Mutations in a minibinder against a YgiT-type zinc finger protein

The target was a YgiT-type zinc finger protein from Chloroflexota, possibly a single domain of it.

Target sequence: MGLKEPPRIGKLPPKYIFVLNPYTDARFTRCPGCGKKTKLRKVPLFIHVDPMNPVVLGKTCRYCPDCDLLIVHQDELEVQLAALFAEHDPTLIGNDYLVIGTVERRAWREGMKQPKSIPEMLEHLHDFKEVRTVEVQPAGWYPADEPPIQEKHPTGQRKKRRRRRRR

Starting binder sequence: MEELLKEFLEILDEAYEEYMKNEIDRKKVDERVKRKLYKMILLNLREGVINEEEAKAIHKELKRLIKERYKEYKKKRR

Predicted complex (target, then binder):
């Protein structure tokens, strides 16, 4: 764990490796790490919206069980956030945000009936195990800032590091 | 409050020194810094060290400091 890792603020064990997908033309119906089909999974995302507006939003995401990878499409998320804020506080539309983790489903359902305070929600928060970025390359997708879980390649990127698996 | 801001400022400077060394772009540095600092604000709120008014005040000041520090580090990296 490097010094650049954010602190763990949820009381529950970390869950999911997380990617916020910035590309509107990539939907990741296949996992960028292992190539297998992803599944749709609705999860309650805990999101910090500037300046200090934590919210929980149920979002249908792409999920790879083999890699434990949760992929949220930025364009879809921002549409949903805008719709939420249009109803509740339009001044928040367009503000910066960070997806912090996921909330236990039971706590989320209870919060819909009787809102929980921020500290109460953090009692039911799973931090992400890891947060990654992805980049488009001619041969496929790679985590941008971290060594790939799967070296290249899916396929064929750099020959020396990736050859171990393929050849 | 003032002690928390000093602690947060040290974290901010540490992150921007990494920016200088690793040549990662500003958006990635900002995200890592914000993720670390905003999570720390939430942690202090959870532990009762600060209330919501204090959390908003710290958040506002940190956004200002992030902007100022980035300008200084960008100038040096140039």
């Amino acid at each position: 764990m490097g010094l650049k890792e954010p602190p763990r603020i949820g009381k529950l064990p970390p869950k999911y490796i997380f990617v916020l997908n910035p590309y509107t033309d990539a939907r990741f119906t296949r996992c960028p790490g292992c190539g297998k089909k992803t599944k749709l999974r609705k999860v309650p995302l805990f999101i910090h919206v500037d300046p200090m507006n934590p919210v929980v939003l149920g979002k249908t995401c792409r999920y790879c069980p083999d890699c434990d990878l949760l992929i949220v499409h930025q364009d879809e998320l921002e549409v949903q956030l805008a719709a939420l804020f249009a109803e509740h506080d339009p001044t928040l539309i367009g503000n910066d945000y960070l997806v912090i983790g996921t909330v236990e489903r039971r706590a989320w359902r209870e919060g819909m009936k009787q809102p929980k305070s921020i500290p109460e929600m953090l009692e039911h928060l799973h931090d992400f195990k890891e947060v990654r970025t992805v980049e488009v390359q001619p041969a496929g997708w790679y985590p941008a800032d971290e060594p790939p879980i799967q070296e290249k390649h899916p396929t064929g990127q750099r020959k020396k590091r990736r050859r171990r698996r393929r050849r | 409050m003032e002690e928390l801001l000093k602690e947060f400022l040290e974290i901010l400077d540490e992150a921007y020194e990494e920016y200088m060394k690793n040549e990662i772009d500003r958006k990635k540095v900002d995200e890592r810094v914000k993720r670390k600092l905003y999570k720390m604000i939430l942690l202090n709120l959870r532990e009762g060290v600060i209330n919501e008014e204090e959390a908003k005040a710290i958040h506002k000041e940190l956004k200002r400091l992030i902007k100022e520090r980035y300008k200084e580090y960008k100038k040096k990296r140039r």

All structures and binding effects described here were predicted by computation, and none was measured.

In the first round, Lys28→Val and Lys56→Asn on the binder were together predicted to be neutral for binding. Loop residue 28 gave up a salt bridge with the target's Asp145 and only grazed Thr133, while Asn56 in the binder's third helix rested on the target's Met52 as the lysine had. Neither lysine seemed essential. The starting design remained the template, the best design so far.

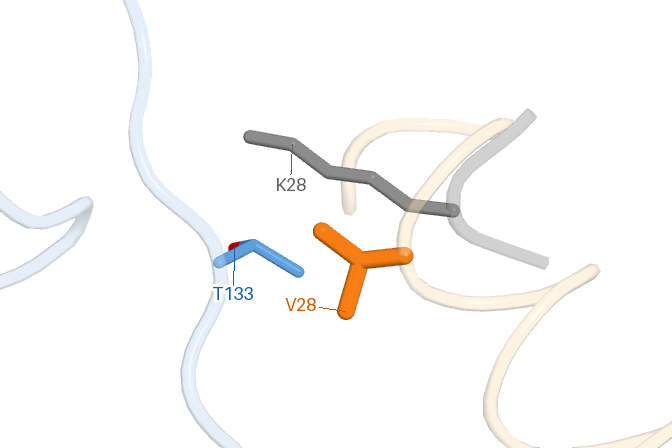
Lys28→Val near Thr133, with the old binder laid onto the new pose, the old side chain in gray, the new one in orange and target residues in blue. Throughout, dashed lines are the polar contacts of just the one model drawn; the text goes by what most predictions agree on, which may be fewer bonds.

What Arg32→Glu and Arg46→Met produced in round two was weaker predicted binding. Both lay in the binder's second helix, where position 32 had little contact before or after. Arg46 had hydrogen-bonded to the backbone of the target's Ile9 and lain against Lys11 and Leu122, and methionine kept only Leu122. The lost bond may have outweighed any relief from repulsion by Lys11, though the charge reversal at 32 could also have contributed. The pair was dropped.

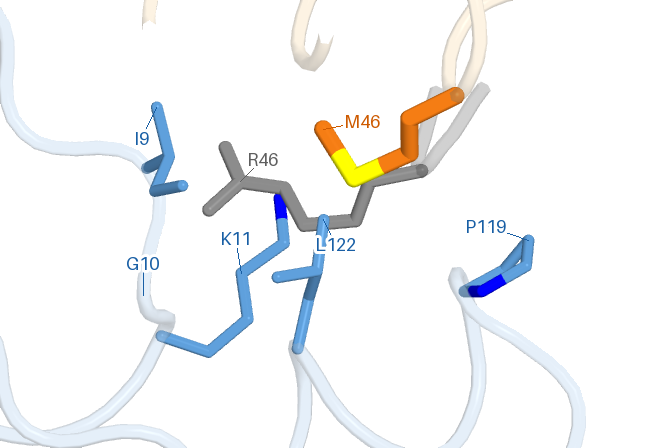
Arg46→Met with target residues Ile9, Gly10, Lys11, Pro119 and Leu122.

In round three, the variant with Lys28→Ile and Arg46→Phe was set against the template, and its predicted binding was inferior. Ile28 exchanged the salt bridge for contact with the target's Thr133. Phe46 leaned on the target's Ile118 and Leu122 but could not donate a side-chain hydrogen bond to Ile9. Since valine had been tolerated at 28, position 46 was the likelier cause. Neither mutation was kept.

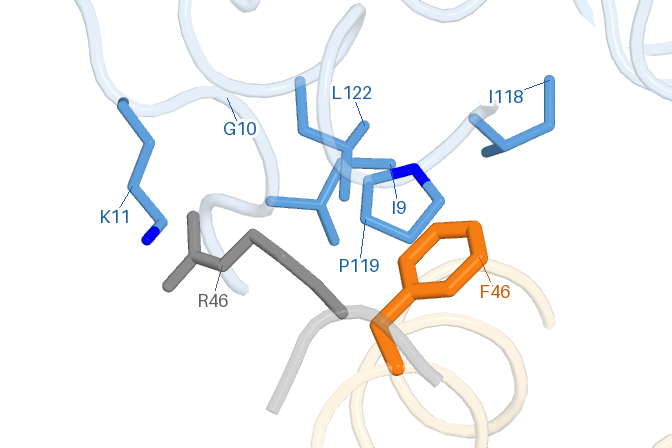
Arg46→Phe with target residues Ile9, Gly10, Lys11, Ile118, Pro119 and Leu122.

The Glu14→Arg variant of round four was modelled to bind as tightly as the template. Neither side chain at this site in the binder's first helix made steady contact with the target, which probably explained why reversing the charge mattered so little. The template was unchanged.

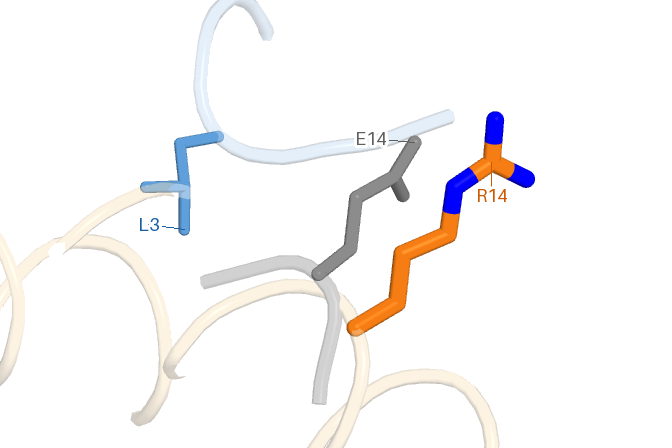
Glu14→Arg with the target's Leu3.

In round five, the model suggested that Tyr38→Ile left affinity higher than before. Tyrosine, in the binder's second helix, had packed against the target's His48. Isoleucine kept that contact and added Leu98, so a compact, branched hydrocarbon apparently fitted this part of the target's strands better than a large polar ring. This variant became the template.

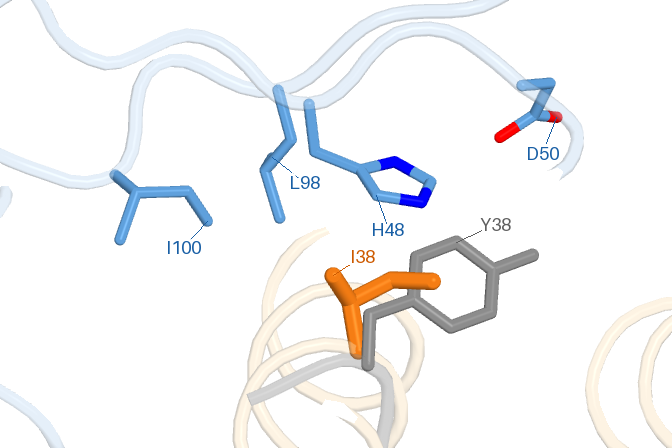
Tyr38→Ile with target residues His48, Asp50, Leu98 and Ile100.

With Arg46→Leu and Lys63→His swapped in for round six, the design ended up a weaker binder in the prediction. Leu46 touched the target's Pro119 and Leu122 but lost the bond to Ile9. In the binder's third helix, Lys63 had formed salt bridges with the target's Asp50 and Asp96, which the shorter, mostly uncharged histidine only brushed. Either loss could have been responsible, and both mutations were discarded.

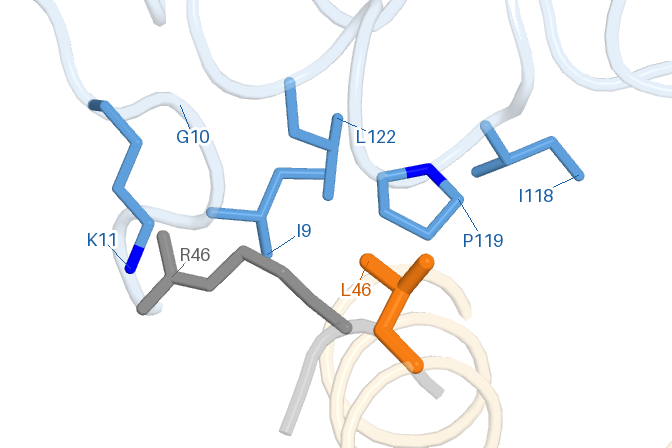
Arg46→Leu with target residues Ile9, Gly10, Lys11, Ile118, Pro119 and Leu122.

The Leu42→Met mutation of round seven was computed to be neutral for binding. Leucine, in the binder's second helix, had touched the target's Ile9, and methionine reached on to Phe46 and His48. The added contacts brought no evident benefit, perhaps because a flexible chain pays a price for being held still. The template kept its leucine.

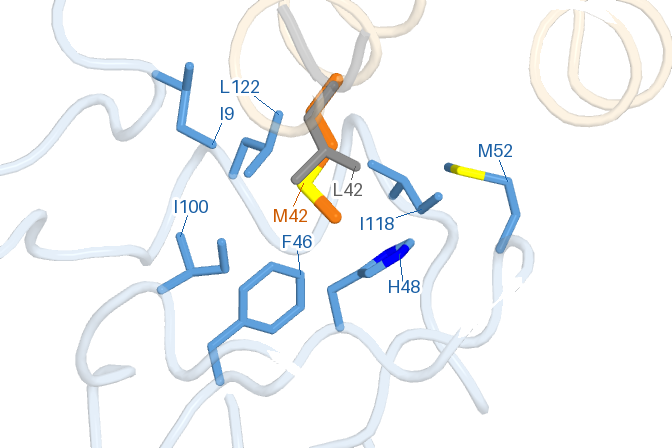
Leu42→Met with target residues Ile9, Phe46, His48, Met52, Ile100, Ile118 and Leu122.

In round eight, His59→Lys produced weaker predicted binding. From the binder's third helix, histidine had packed against the target's Asp50 and Pro51, hydrogen-bonding to the former and to the backbone of the latter. Lysine kept the backbone bond and formed a salt bridge with Asp50 and a hydrogen bond with His48, but the packing disappeared, as did a salt bridge from the binder's Lys28 to the target's Glu135. The ring's fit against this loop seemed worth more than added charge, and His59 stayed.

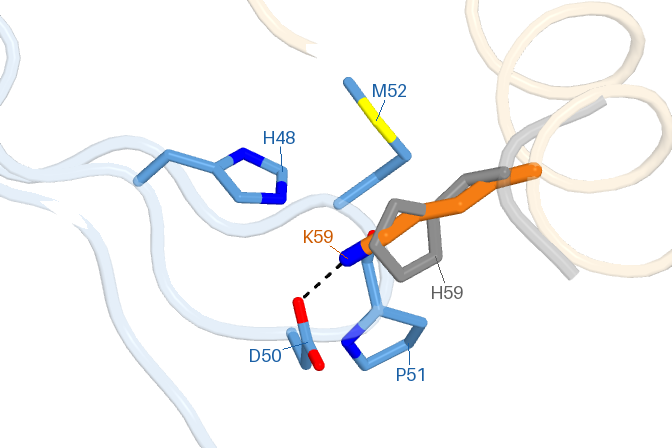
His59→Lys with target residues His48, Asp50, Pro51 and Met52.

Round nine compared a variant carrying Arg35→Ile and Ile38→Asn with the template, and its predicted binding was far inferior. Arg35, in the binder's second helix, had lain across the target's Pro6, Leu98 and Val131 while hydrogen-bonding to the backbone of Val99. Isoleucine retained only Pro6 and Leu98. Polar Asn38 had little hold on the target's His48 and Leu98, and the binder shifted its pose. Neighboring anchors had probably been weakened together, although their shares could not be separated. Both mutations were rejected.

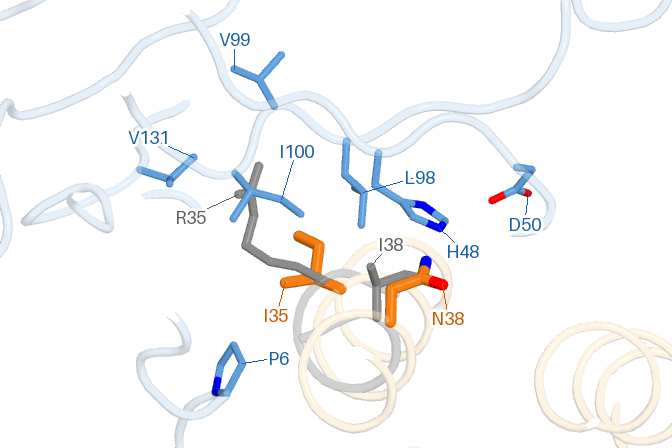
Arg35→Ile and Ile38→Asn with target residues Pro6, His48, Asp50, Leu98, Val99, Ile100 and Val131.

With Lys39→Gln and Leu45→Ser in round ten, the modelled complex bound far less tightly than the template's. Both sat in the binder's second helix. Lys39 had run along the target's Pro6, Pro7, Ile9 and Ile100 and paired with Asp127, whereas glutamine touched only Ile9. Small, polar Ser45 largely lost the leucine's contact with the target's Ile118. The binder's Arg35 and Met40 also came away from the target's Pro6 and Pro7, suggesting a wider loosening. The pair was not kept.

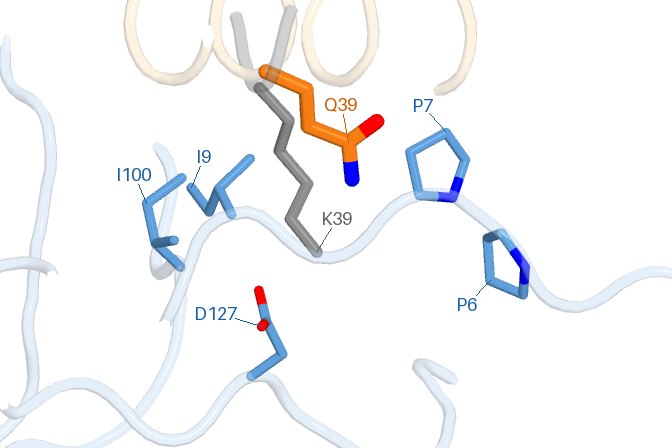
Lys39→Gln with target residues Pro6, Pro7, Ile9, Ile100 and Asp127.

For round eleven, the model suggested that Arg46→Asn and Lys63→Arg lowered affinity. Asn46 settled against the target's Pro119 and Leu122 without bonding to Ile9, so polarity seemed no substitute for arginine's reach. Arg63 made no steady target contact despite keeping the positive charge. The template stood, and the cost could not be assigned to either mutation alone.

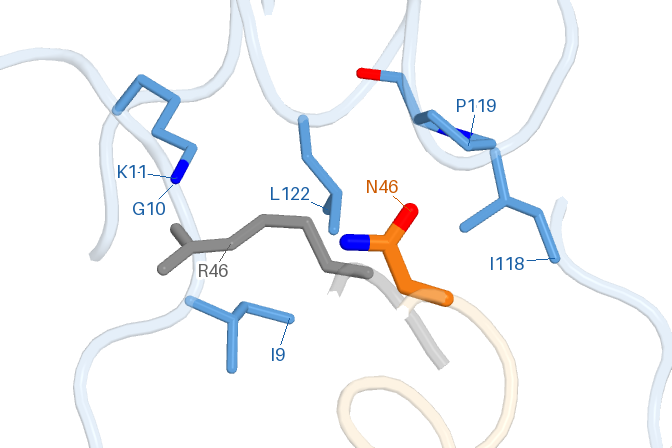
Arg46→Asn with target residues Ile9, Gly10, Lys11, Ile118, Pro119 and Leu122.

Swapping in Glu14→Gln and Leu42→Tyr in round twelve gave a stronger predicted binder. Gln14 only skimmed the target's Gly2. Where leucine had touched just Ile9, Tyr42 filled a pocket lined by the target's Ile9, Phe46, His48, Met52, Pro54, Ile100 and Ile118, and hydrogen-bonded to His48. A rigid ring with a polar tip plausibly supplied what methionine had not, although tyrosine was never tested alone. Both mutations entered the template.

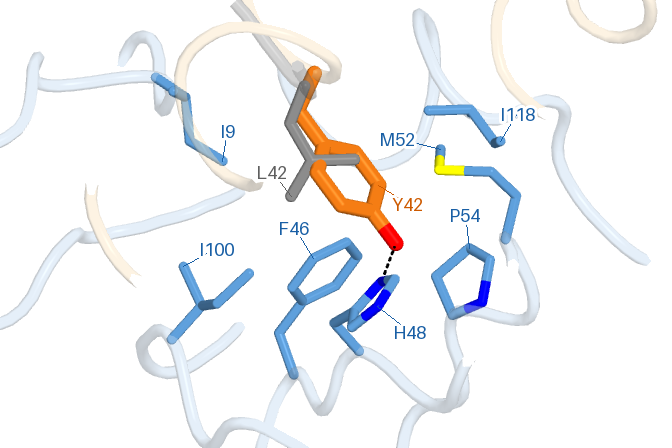
Leu42→Tyr with target residues Ile9, Phe46, His48, Met52, Pro54, Ile100 and Ile118.

The Ile38→Val mutation of round thirteen was predicted to leave binding about the same. Valine met the target's His48 and Leu98 just as isoleucine had, suggesting that either branched hydrophobic side chain would serve. Ile38 was retained.

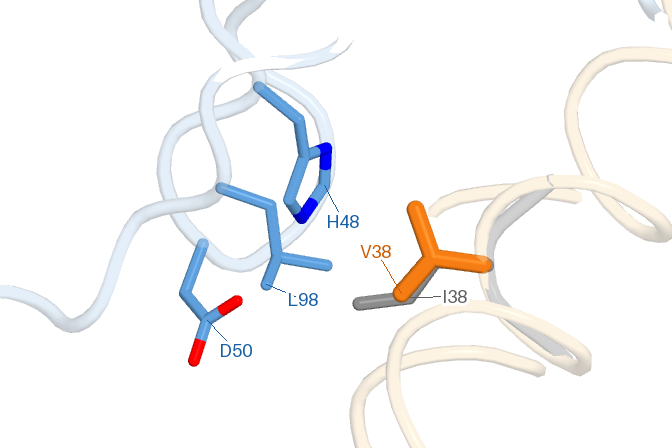
Ile38→Val with target residues His48, Asp50 and Leu98.

What Lys39→Gln produced on its own in round fourteen was essentially unaltered predicted binding. Glutamine lost the salt bridge with the target's Asp127, but kept a hydrogen bond to the backbone of Pro7 and lay along Pro6, Pro7, Ile9 and Ile100. The charge therefore looked dispensable here. This pointed toward Leu45→Ser as the trouble in round ten, though that earlier template had lacked Tyr42. Lys39 stayed.

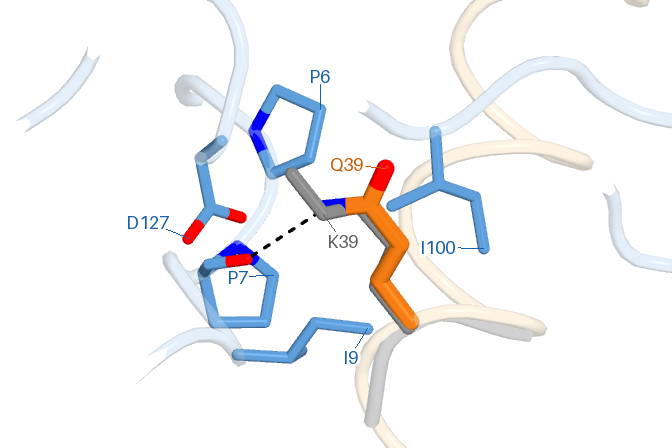
Lys39→Gln with target residues Pro6, Pro7, Ile9, Ile100 and Asp127.

In round fifteen, Lys27→Glu and Lys36→Arg were weighed against the template, and the variant's predicted binding was superior. Loop residue 27 had no steady target contact in either form. Arg36, in the binder's second helix, lay against the target's Lys4 and Pro6 as lysine had, and even brought like charges close at Lys4. Elsewhere, the binder's Arg32 gained a salt bridge with the target's Glu5, but the mutated residues' own contacts did not explain the gain. Both mutations were carried forward.

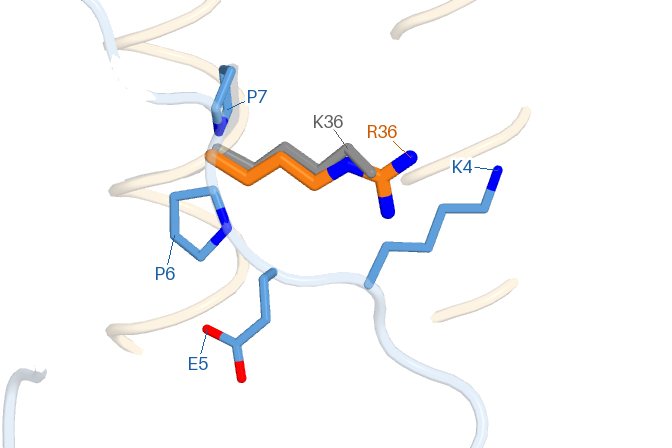
Lys36→Arg with target residues Lys4, Glu5, Pro6 and Pro7.

With Leu12→Ile and Lys63→Val in round sixteen, the complex was computed to bind less tightly than the template's. Position 12, in the binder's first helix, had no lasting target contact before or after. Val63 lost the salt bridges to the target's Asp50 and Asp96, and the new bridge from the binder's Arg32 also vanished. Losing Lys63 was the likelier cause, though an effect of Ile12 on the binder's own packing could not be excluded. The pair was dropped.

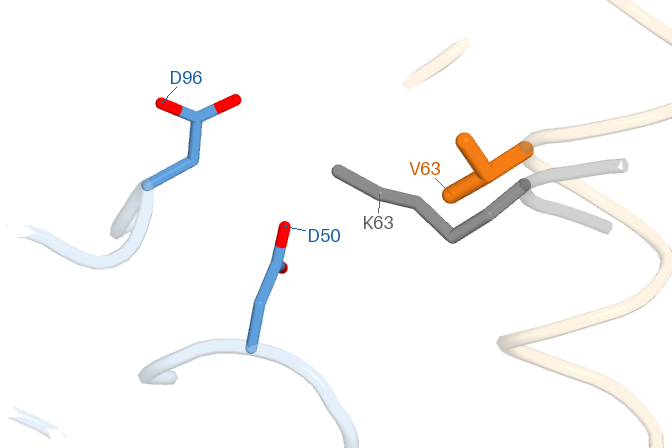
Lys63→Val with target residues Asp50 and Asp96.

The best design overall was the template from round fifteen, carrying Glu14→Gln, Lys27→Glu, Lys36→Arg, Tyr38→Ile and Leu42→Tyr. It was predicted to bind far better than the starting design, with a confidently modelled interface.

Final binder sequence: MEELLKEFLEILDQAYEEYMKNEIDREKVDERVKRRLIKMIYLNLREGVINEEEAKAIHKELKRLIKERYKEYKKKRR

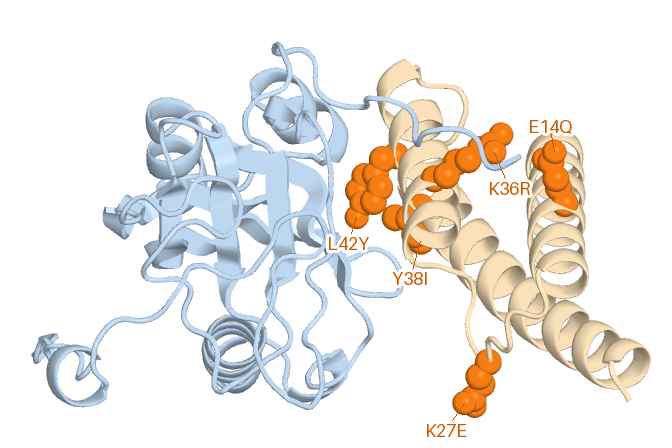
The whole final complex, with the target in pale blue, the binder in pale orange and the side chains that differ from the start as orange spheres.

The predictions favored an interface carried by the binder's second helix, with isoleucine or valine at 38 against the target's His48 and Leu98, tyrosine at 42 in the pocket between Ile9, Phe46 and His48, and leucine at 45 against Ile118. Around that core they favored arginines at 35 and 46, long enough to pack and also bond to the target's backbone at Val99 and Ile9. Position 39 accepted lysine or glutamine along the target's Pro7 and Ile9. In the binder's third helix, they favored His59 against the target's Asp50 and Pro51, and lysine specifically at 63, between Asp50 and Asp96.

The predictions disfavored lysine at 59, small polar residues at 38 or 45, and every replacement tried at 35, 46 and 63. Of these, only the result at 59 came from a lone mutation, so the others were less certain. Extra hydrophobic contact or a new salt bridge was no guarantee of better predicted binding, particularly when it displaced a backbone hydrogen bond or a well-seated ring.